User: A protein surface with exposed strand edges poses a double problem: its backbone needs hydrogen-bond partners, and the nonpolar side chains beside it need cover. How does a 78-residue minibinder handle such a site on D-aminoacyl-tRNA deacylase?

Target: MRAVLQRVTKASVTVDSEVVGAIEKGICILVGITVNDEAKDIDYIVRKVLNLRIFDDESGKMWKKSVKDLDLEILSVSQFTLHAKTEKGSKPDFHLAMSSQTSKVFYETFLEKLRSAYKPDKIQGS

Starting binder: QNVELYRLRPIPRDDGKTPELILEDPKTGEKIFLVDNATAEVDPNDPDKITKLRLKFEQDGKPYVVDLDIEDLNVFIQ

Computed backbone of the complex, before any changes:
């Protein structure tokens, strides 16, 4: 399981031309899920996303505050191809492909744990 | 896994199409390709300053568009 975190002043996700999630200041996380991911991987990423000190403090000192410390919003987006490619043409592993249904259940569990550990009103997921 | 700081960098295509967006580790030079359908907008007064990202993909047969307003290219990976 991998998360890419981008700080944003504003973000949104649109599906079939309809906005289904939007946040202001906070982070957008791009979540990659693999067939080998387990519940402990969810718990690890949830803790890291909420507690990483990637924002400035009130004095302008860098890397002092987390998204949770500043009560900021989170937009979560699933099923990106987030695996690093050091060479073009790397083949995906067909044996390890997670089914669409299994990936959805795992991602929904991630969102549920993220909301529970933080605040439901601060989490937008799709 | 540790948190890693990466930078977004556009790579021009030979055919003049929309540049690819990559994440590059400034210490190791490691590259991660985000998606083939990523585009960026720049500040009209500073063409080196990316102010918006648009990511497009399909999921469950539906088109997704993610729009991000950003102030810097620092990206954290976990």
């Amino acid at each position: 399981m991998r998360a890419v975190l981008q700080r944003v002043t504003k973000a949104s996700v649109t599906v079939d031309s309809e906005v289904v999630g939007a946040i202001e200041k906070g982070i957008c996380i791009l979540v990659g899920i693999t067939v080998n991911d387990e519940a402990k991987d969810i718990d690890y990423i949830v803790r890291k996303v909420l507690n990483l000190r990637i924002f400035d403090d009130e004095s302008g000192k860098m890397w002092k505050k987390s998204v949770k410390d500043l009560d900021l919003e989170i937009l979560s987006v699933s099923q990106f191809t987030l695996h690093a490619k050091t060479e073009k043409g790397s083949k995906p592993d067909f044996h390890l492909a997670m089914s669409s249904q299994t990936s959805k259940v795992f991602y929904e569990t991630f969102l549920e744990k993220l909301r529970s550990a933080y605040k439901p009103d601060k989490i937008q997921g799709s | 896994q540790n948190v890693e700081l990466y930078r977004l960098r556009p790579i021009p295509r030979d055919d003049g199409k929309t540049p690819e967006l990559i994440l590059e580790d400034p210490k190791t030079g490691e590259k991660i390709f985000l998606v083939d359908n990523a585009t960026a907008e720049v500040d009209p007064n500073d063409p080196d300053k990316i102010t918006k990202l648009r990511l497009k993909f399909e999921q469950d047969g539906k088109p997704y568009v993610v729009d991000l307003d950003i102030e810097d290219l620092n990206v954290f990976i976990q």

Expert: It lays its own strands along the target's, pairing backbones and packing side chains between them. All structures and binding changes here are computed, and none is measured.

User: What does D67N do? Binder D67 pairs its backbone with target S12.

Expert: The mutant ranks about level with the start, which remains the running best. N67 keeps the pairing, which probably depends little on side-chain charge.

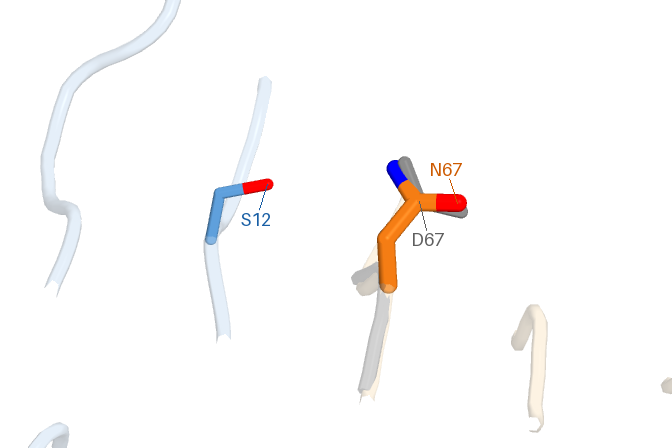
D67N beside target S12, with the old side chain gray, the new one orange and target residues blue. Each close-up shows one of several predicted models, with close polar atoms joined by dashes; the text goes by what most predictions agree on, which may be fewer bonds.

User: And N74V? N74 only grazes target Q6, R7 and W63.

Expert: It ranks higher and becomes the running best. V74 lightly touches target V4, L5 and Q6, and binder E71 gains a backbone hydrogen bond to that Q6. Valine's preference for strands may steady this segment.

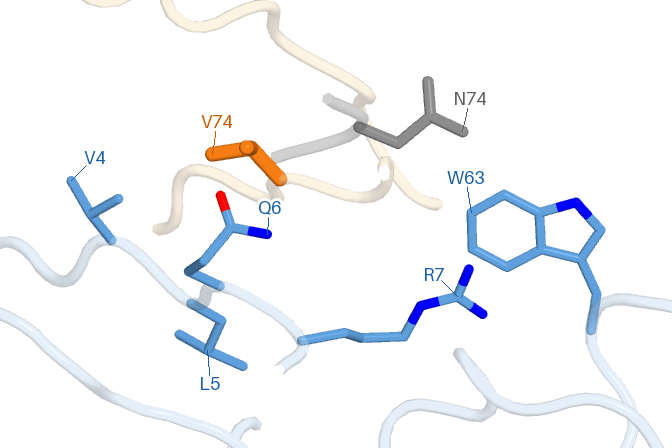
N74V among target V4, L5, Q6, R7 and W63.

User: Binder F76 now rests on target R2 and V4. What about F76D?

Expert: That is computed to be unfavorable. D76 forms a salt bridge with target R2 but gives up the packing, and an ion pair apparently cannot replace nonpolar cover here.

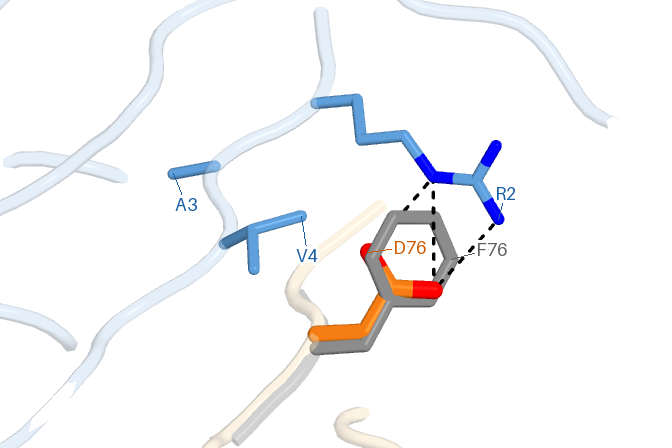
F76D with target R2, A3 and V4.

User: What of I70F with I77M? I70 touches target Q6, while I77 nestles among target L5, Y44, I45, K48 and L52.

Expert: The pair ranks lower. F70 still touches target Q6, but M77 loses target Y44 and L52. Flexible methionine may fill that pocket less well, though either mutation could be responsible.

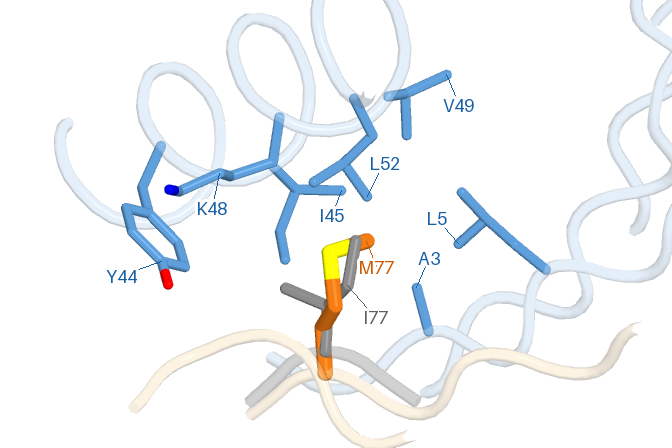
I77M among target L5, Y44, I45, K48 and L52.

User: And Y64E with I70P? Y64 lies against target V15, and I70 against target Q6.

Expert: This mutant ranks higher, so both mutations join N74V in the running best. E64 contacts target V13 and V15 and hydrogen-bonds to target S126, while P70 keeps its predecessor's contact. The new bond or proline's rigidity could help, but their effects cannot be separated.

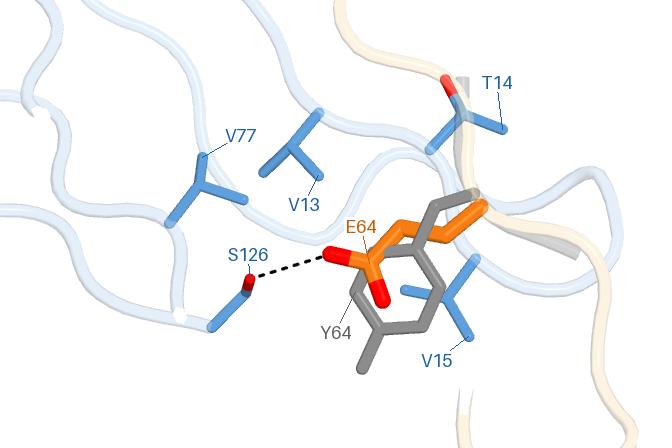
Y64E with target V13, V15 and S126.

User: Binder L23 brushes target A84, and binder I32 brushes target K85 and T86. How does L23I with I32Y fare?

Expert: It ranks lower. I23 reaches target V4 and Y32 meets target H83 and A84, while binder F33 comes off target K85. These contacts do not clearly explain the result.

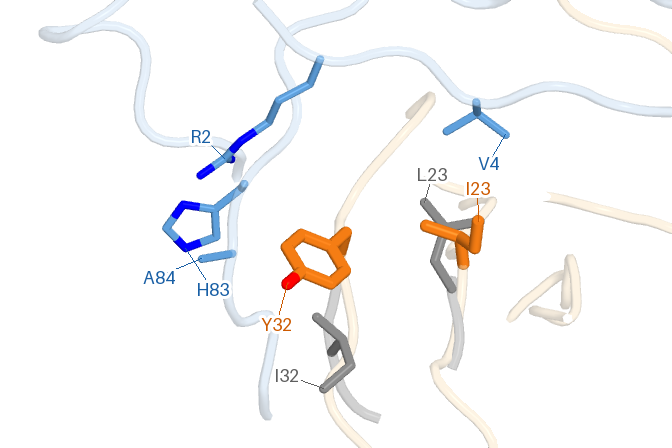
L23I and I32Y near target V4, H83 and A84, with the old binder overlaid on the new pose.

User: What about L8V with N37R? L8 grazes target Q6, and N37 hydrogen-bonds to the backbone of target T81 and H83.

Expert: The combination is computed to be unfavorable. V8 stays marginal, and R37 finds no stable partner. A short amide probably suits this target loop better than a long, charged side chain.

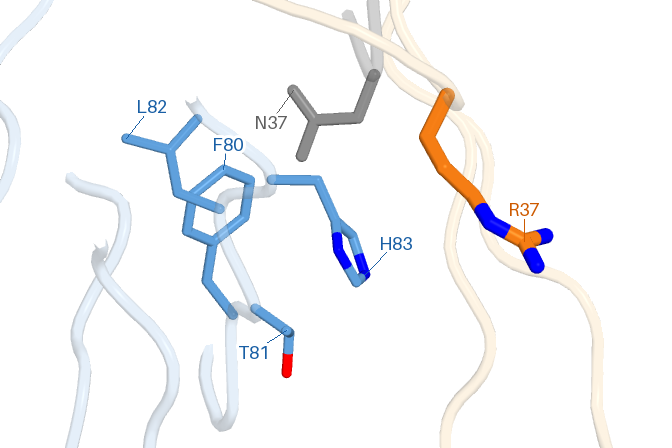
N37R by target F80, T81, L82 and H83.

User: Binder L5 leans on target W63. What happens with L5E?

Expert: The ranking hardly moves, and the running best stands. E5 mostly leaves the tryptophan, but new salt bridges, binder E20 to target K85 and binder E71 to target K25, may compensate.

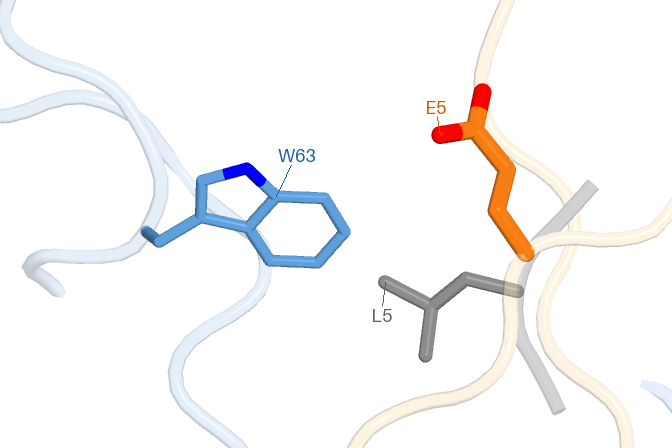
L5E beside target W63.

User: And I77F, where the isoleucine sits between target L5 and the helix carrying target Y44?

Expert: It ranks lower. F77 keeps the backbone pairing with target A3 and most of the packing, but loses target Y44. As with methionine, this suggests that shape matters beyond hydrophobicity.

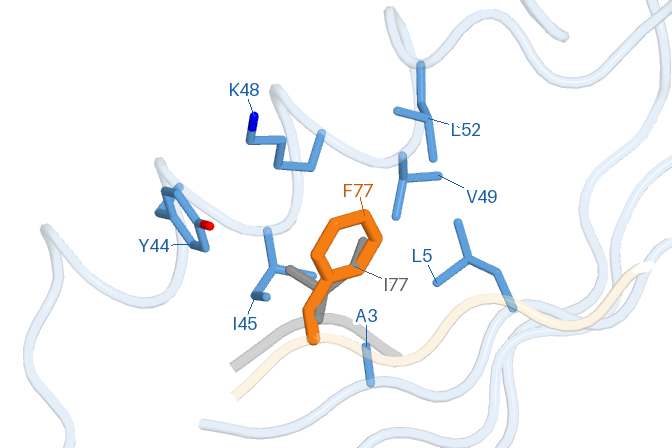
I77F among target A3, L5, Y44, I45, K48 and L52.

User: Binder F33 covers target A84, K85, T86 and P92. What does F33R do?

Expert: The mutation is computed to be unfavorable. R33 merely skims target L82. The likely cost is lost packing, perhaps with repulsion from nearby target lysines.

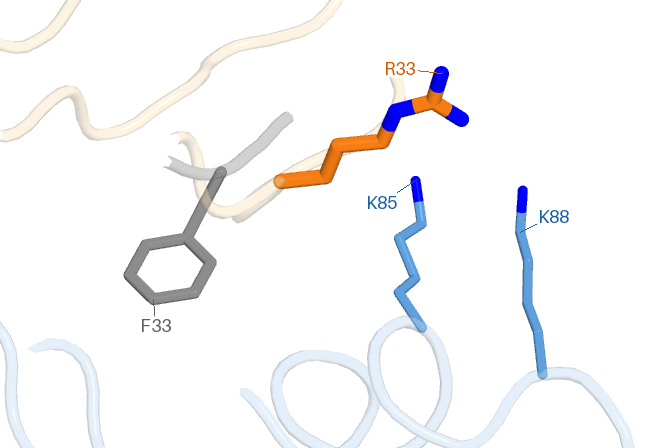
F33R near target K85 and K88, with the old binder overlaid on the new pose.

User: How about V65L with V75M? Their backbones pair with target T14 and L5, respectively.

Expert: Together they rank lower. Both pairings survive and M75 adds contact with target I54, so the contacts offer no explanation. Giving up strand-favoring valines is one possibility.

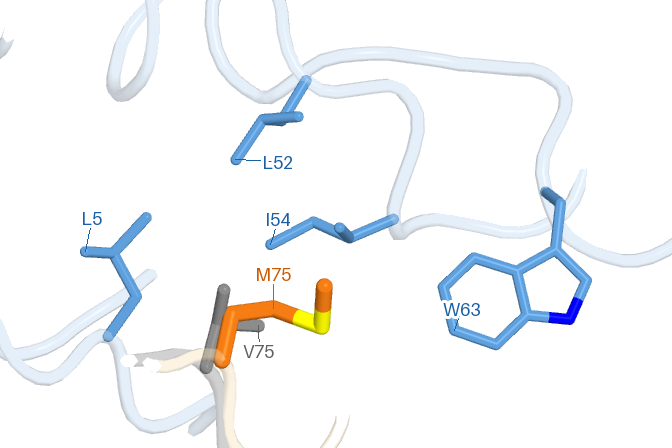
V75M with target L5, L52, I54 and W63.

User: And N37K with P63N? N37 holds the backbone of target T81 and H83, and P63 pairs with target D16.

Expert: This mutant ranks far lower. N63 keeps its pairing, but K37 lets go of the loop, as arginine did. That probably matters, though removing proline's constraint may contribute.

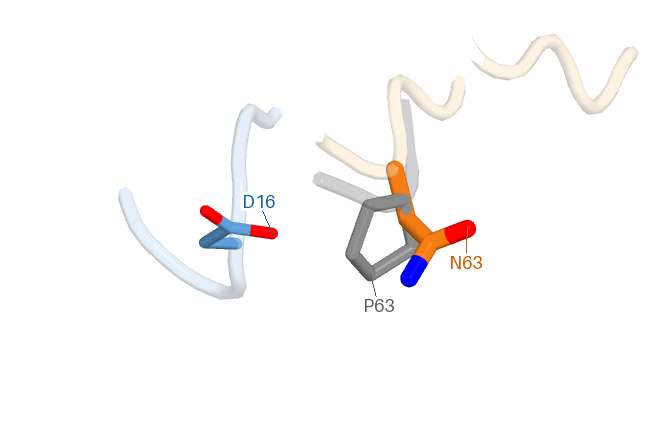
P63N beside target D16.

User: What about Q1G with D69V? Q1 touches target Y44, and D69 pairs with target T9 and K10.

Expert: The pair is computed to be favorable and enters the running best. G1 makes little contact and V69 keeps the same partners, while binder F33 and V35 gain backbone bonds to target K85 and H83. Valine may again stabilize a strand, but neither mutation can take sole credit.

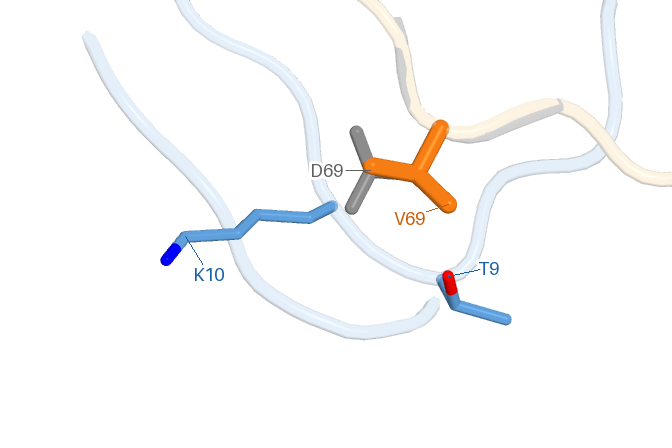
D69V with target T9 and K10.

User: Binder F33 now pairs with target K85, and binder K62 touches target D16. What of F33L with K62R?

Expert: The ranking is essentially unchanged, so neither is kept. L33 preserves the pairing and packs against target K85, and R62 forms a salt bridge with target D16. Leucine seems an adequate nonpolar substitute.

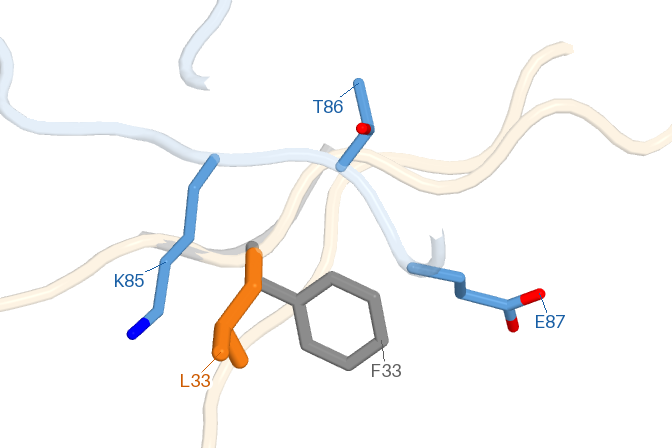
F33L by target K85, T86 and E87.

User: And Q59K? Q59 hydrogen-bonds to the backbone of target S126.

Expert: It is computed to be strongly unfavorable. K59 reaches the backbones of target S78 and S126, yet binder P63 loses its pairing with target D16. The charge may be costly to shield from water, or may disturb the neighboring strand.

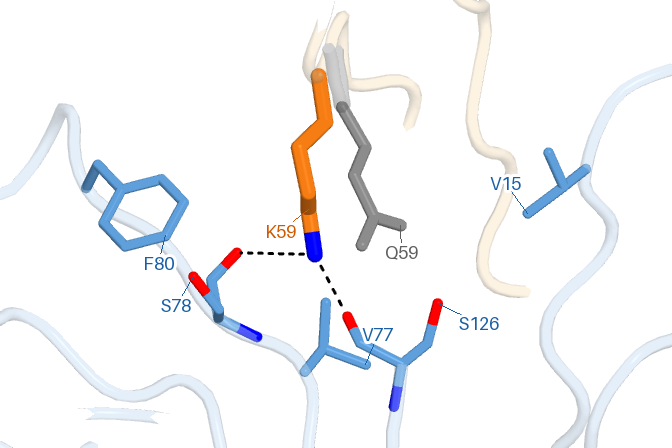
Q59K among target V15, V77, S78, F80 and S126.

User: What if Q59K comes with L68M? L68 packs against target V8, A11 and C28.

Expert: That ranks far below the running best too. K59 again bonds to target S78 and S126, M68 trades target A11 for Q6, and binder D36 loses target H83. The lysine alone could account for the drop.

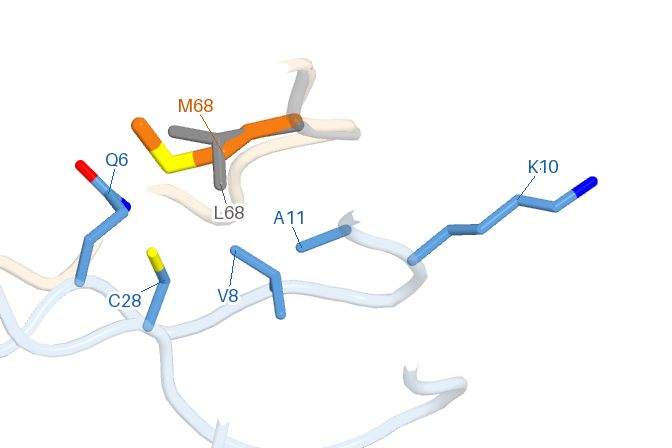
L68M with target Q6, V8, A11 and C28.

User: How does F57I with I77F do? F57 lies on target L30 and F80, and I77 fills the pocket by target Y44.

Expert: It ranks far lower. I57 shifts to target V77 and Q79, and F77 again misses target Y44. Both nonpolar patches probably fit less well.

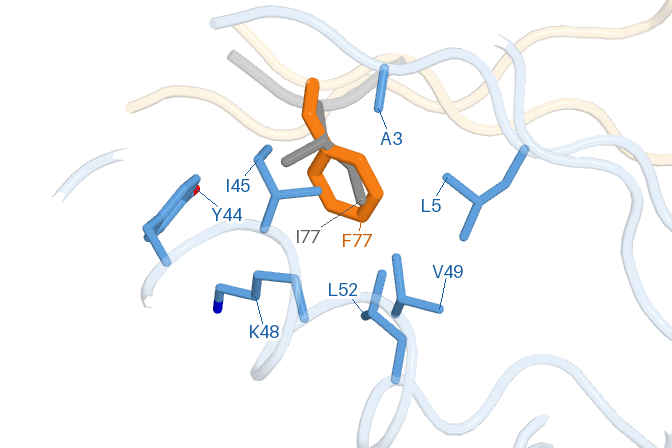
I77F, in the mutant that also has F57I, near target L5, Y44, I45, K48 and L52.

User: And F57I alone, replacing the ring on target L30 and F80?

Expert: By itself it is computed to be strongly unfavorable. I57 touches only target V77, and binder F33 and V35 lose their backbone bonds to target K85 and H83. The ring's reach may help seat that whole stretch of the target.

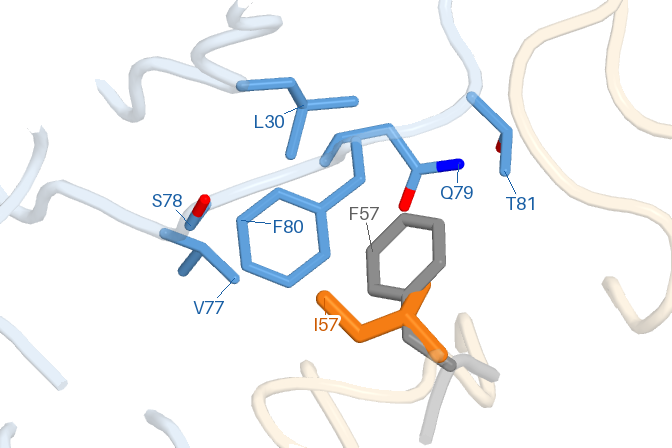
F57I among target L30, V77, Q79 and F80.

User: What about K62R alone, where the lysine rests on target D16?

Expert: It ranks about the same and is not kept. R62 lies against target V15 and D16 with no salt bridge, suggesting that either long basic side chain serves.

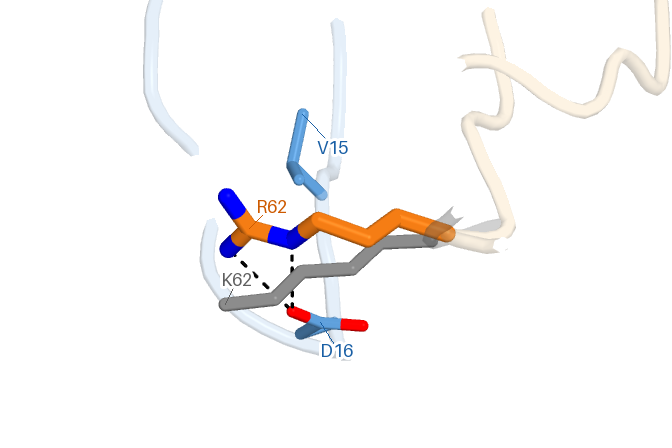
K62R beside target V15 and D16.

User: Which design is best overall?

Expert: The one carrying Q1G, Y64E, D69V, I70P and N74V. It ranks far higher than the start, and its interface is predicted with confidence.

Final binder: GNVELYRLRPIPRDDGKTPELILEDPKTGEKIFLVDNATAEVDPNDPDKITKLRLKFEQDGKPEVVDLVPEDLVVFIQ

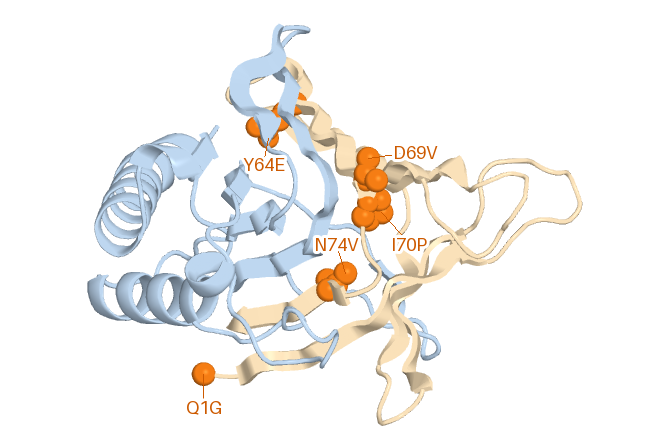
The final complex, with the target pale blue, the binder pale orange and the mutated side chains as orange spheres.

User: So what does this target want from a binder?

Expert: The predictions favor extended backbone pairing, with binder positions 63 to 77 running along target A3 to D16, and binder F33 and V35 meeting target K85 and H83. Strand-forming valine suits binder position 74, and possibly 65, 69 and 75. Binder E64 and P70 are favored as a pair.

For packing, they favor an aromatic ring at binder position 57 against target L30 and F80, isoleucine at 77 beside the target helix, and nonpolar side chains at 33 and 76. Neutral amides that bond to target backbone are preferred at binder position 59 and probably 37.

Binder positions 5, 62 and 67 tolerate the substitutions tried. The predictions argue against positive charge at 33, 59 and probably 37, aspartate at 76, isoleucine at 57 and a ring at 77, even where the mutation adds a hydrogen bond or salt bridge.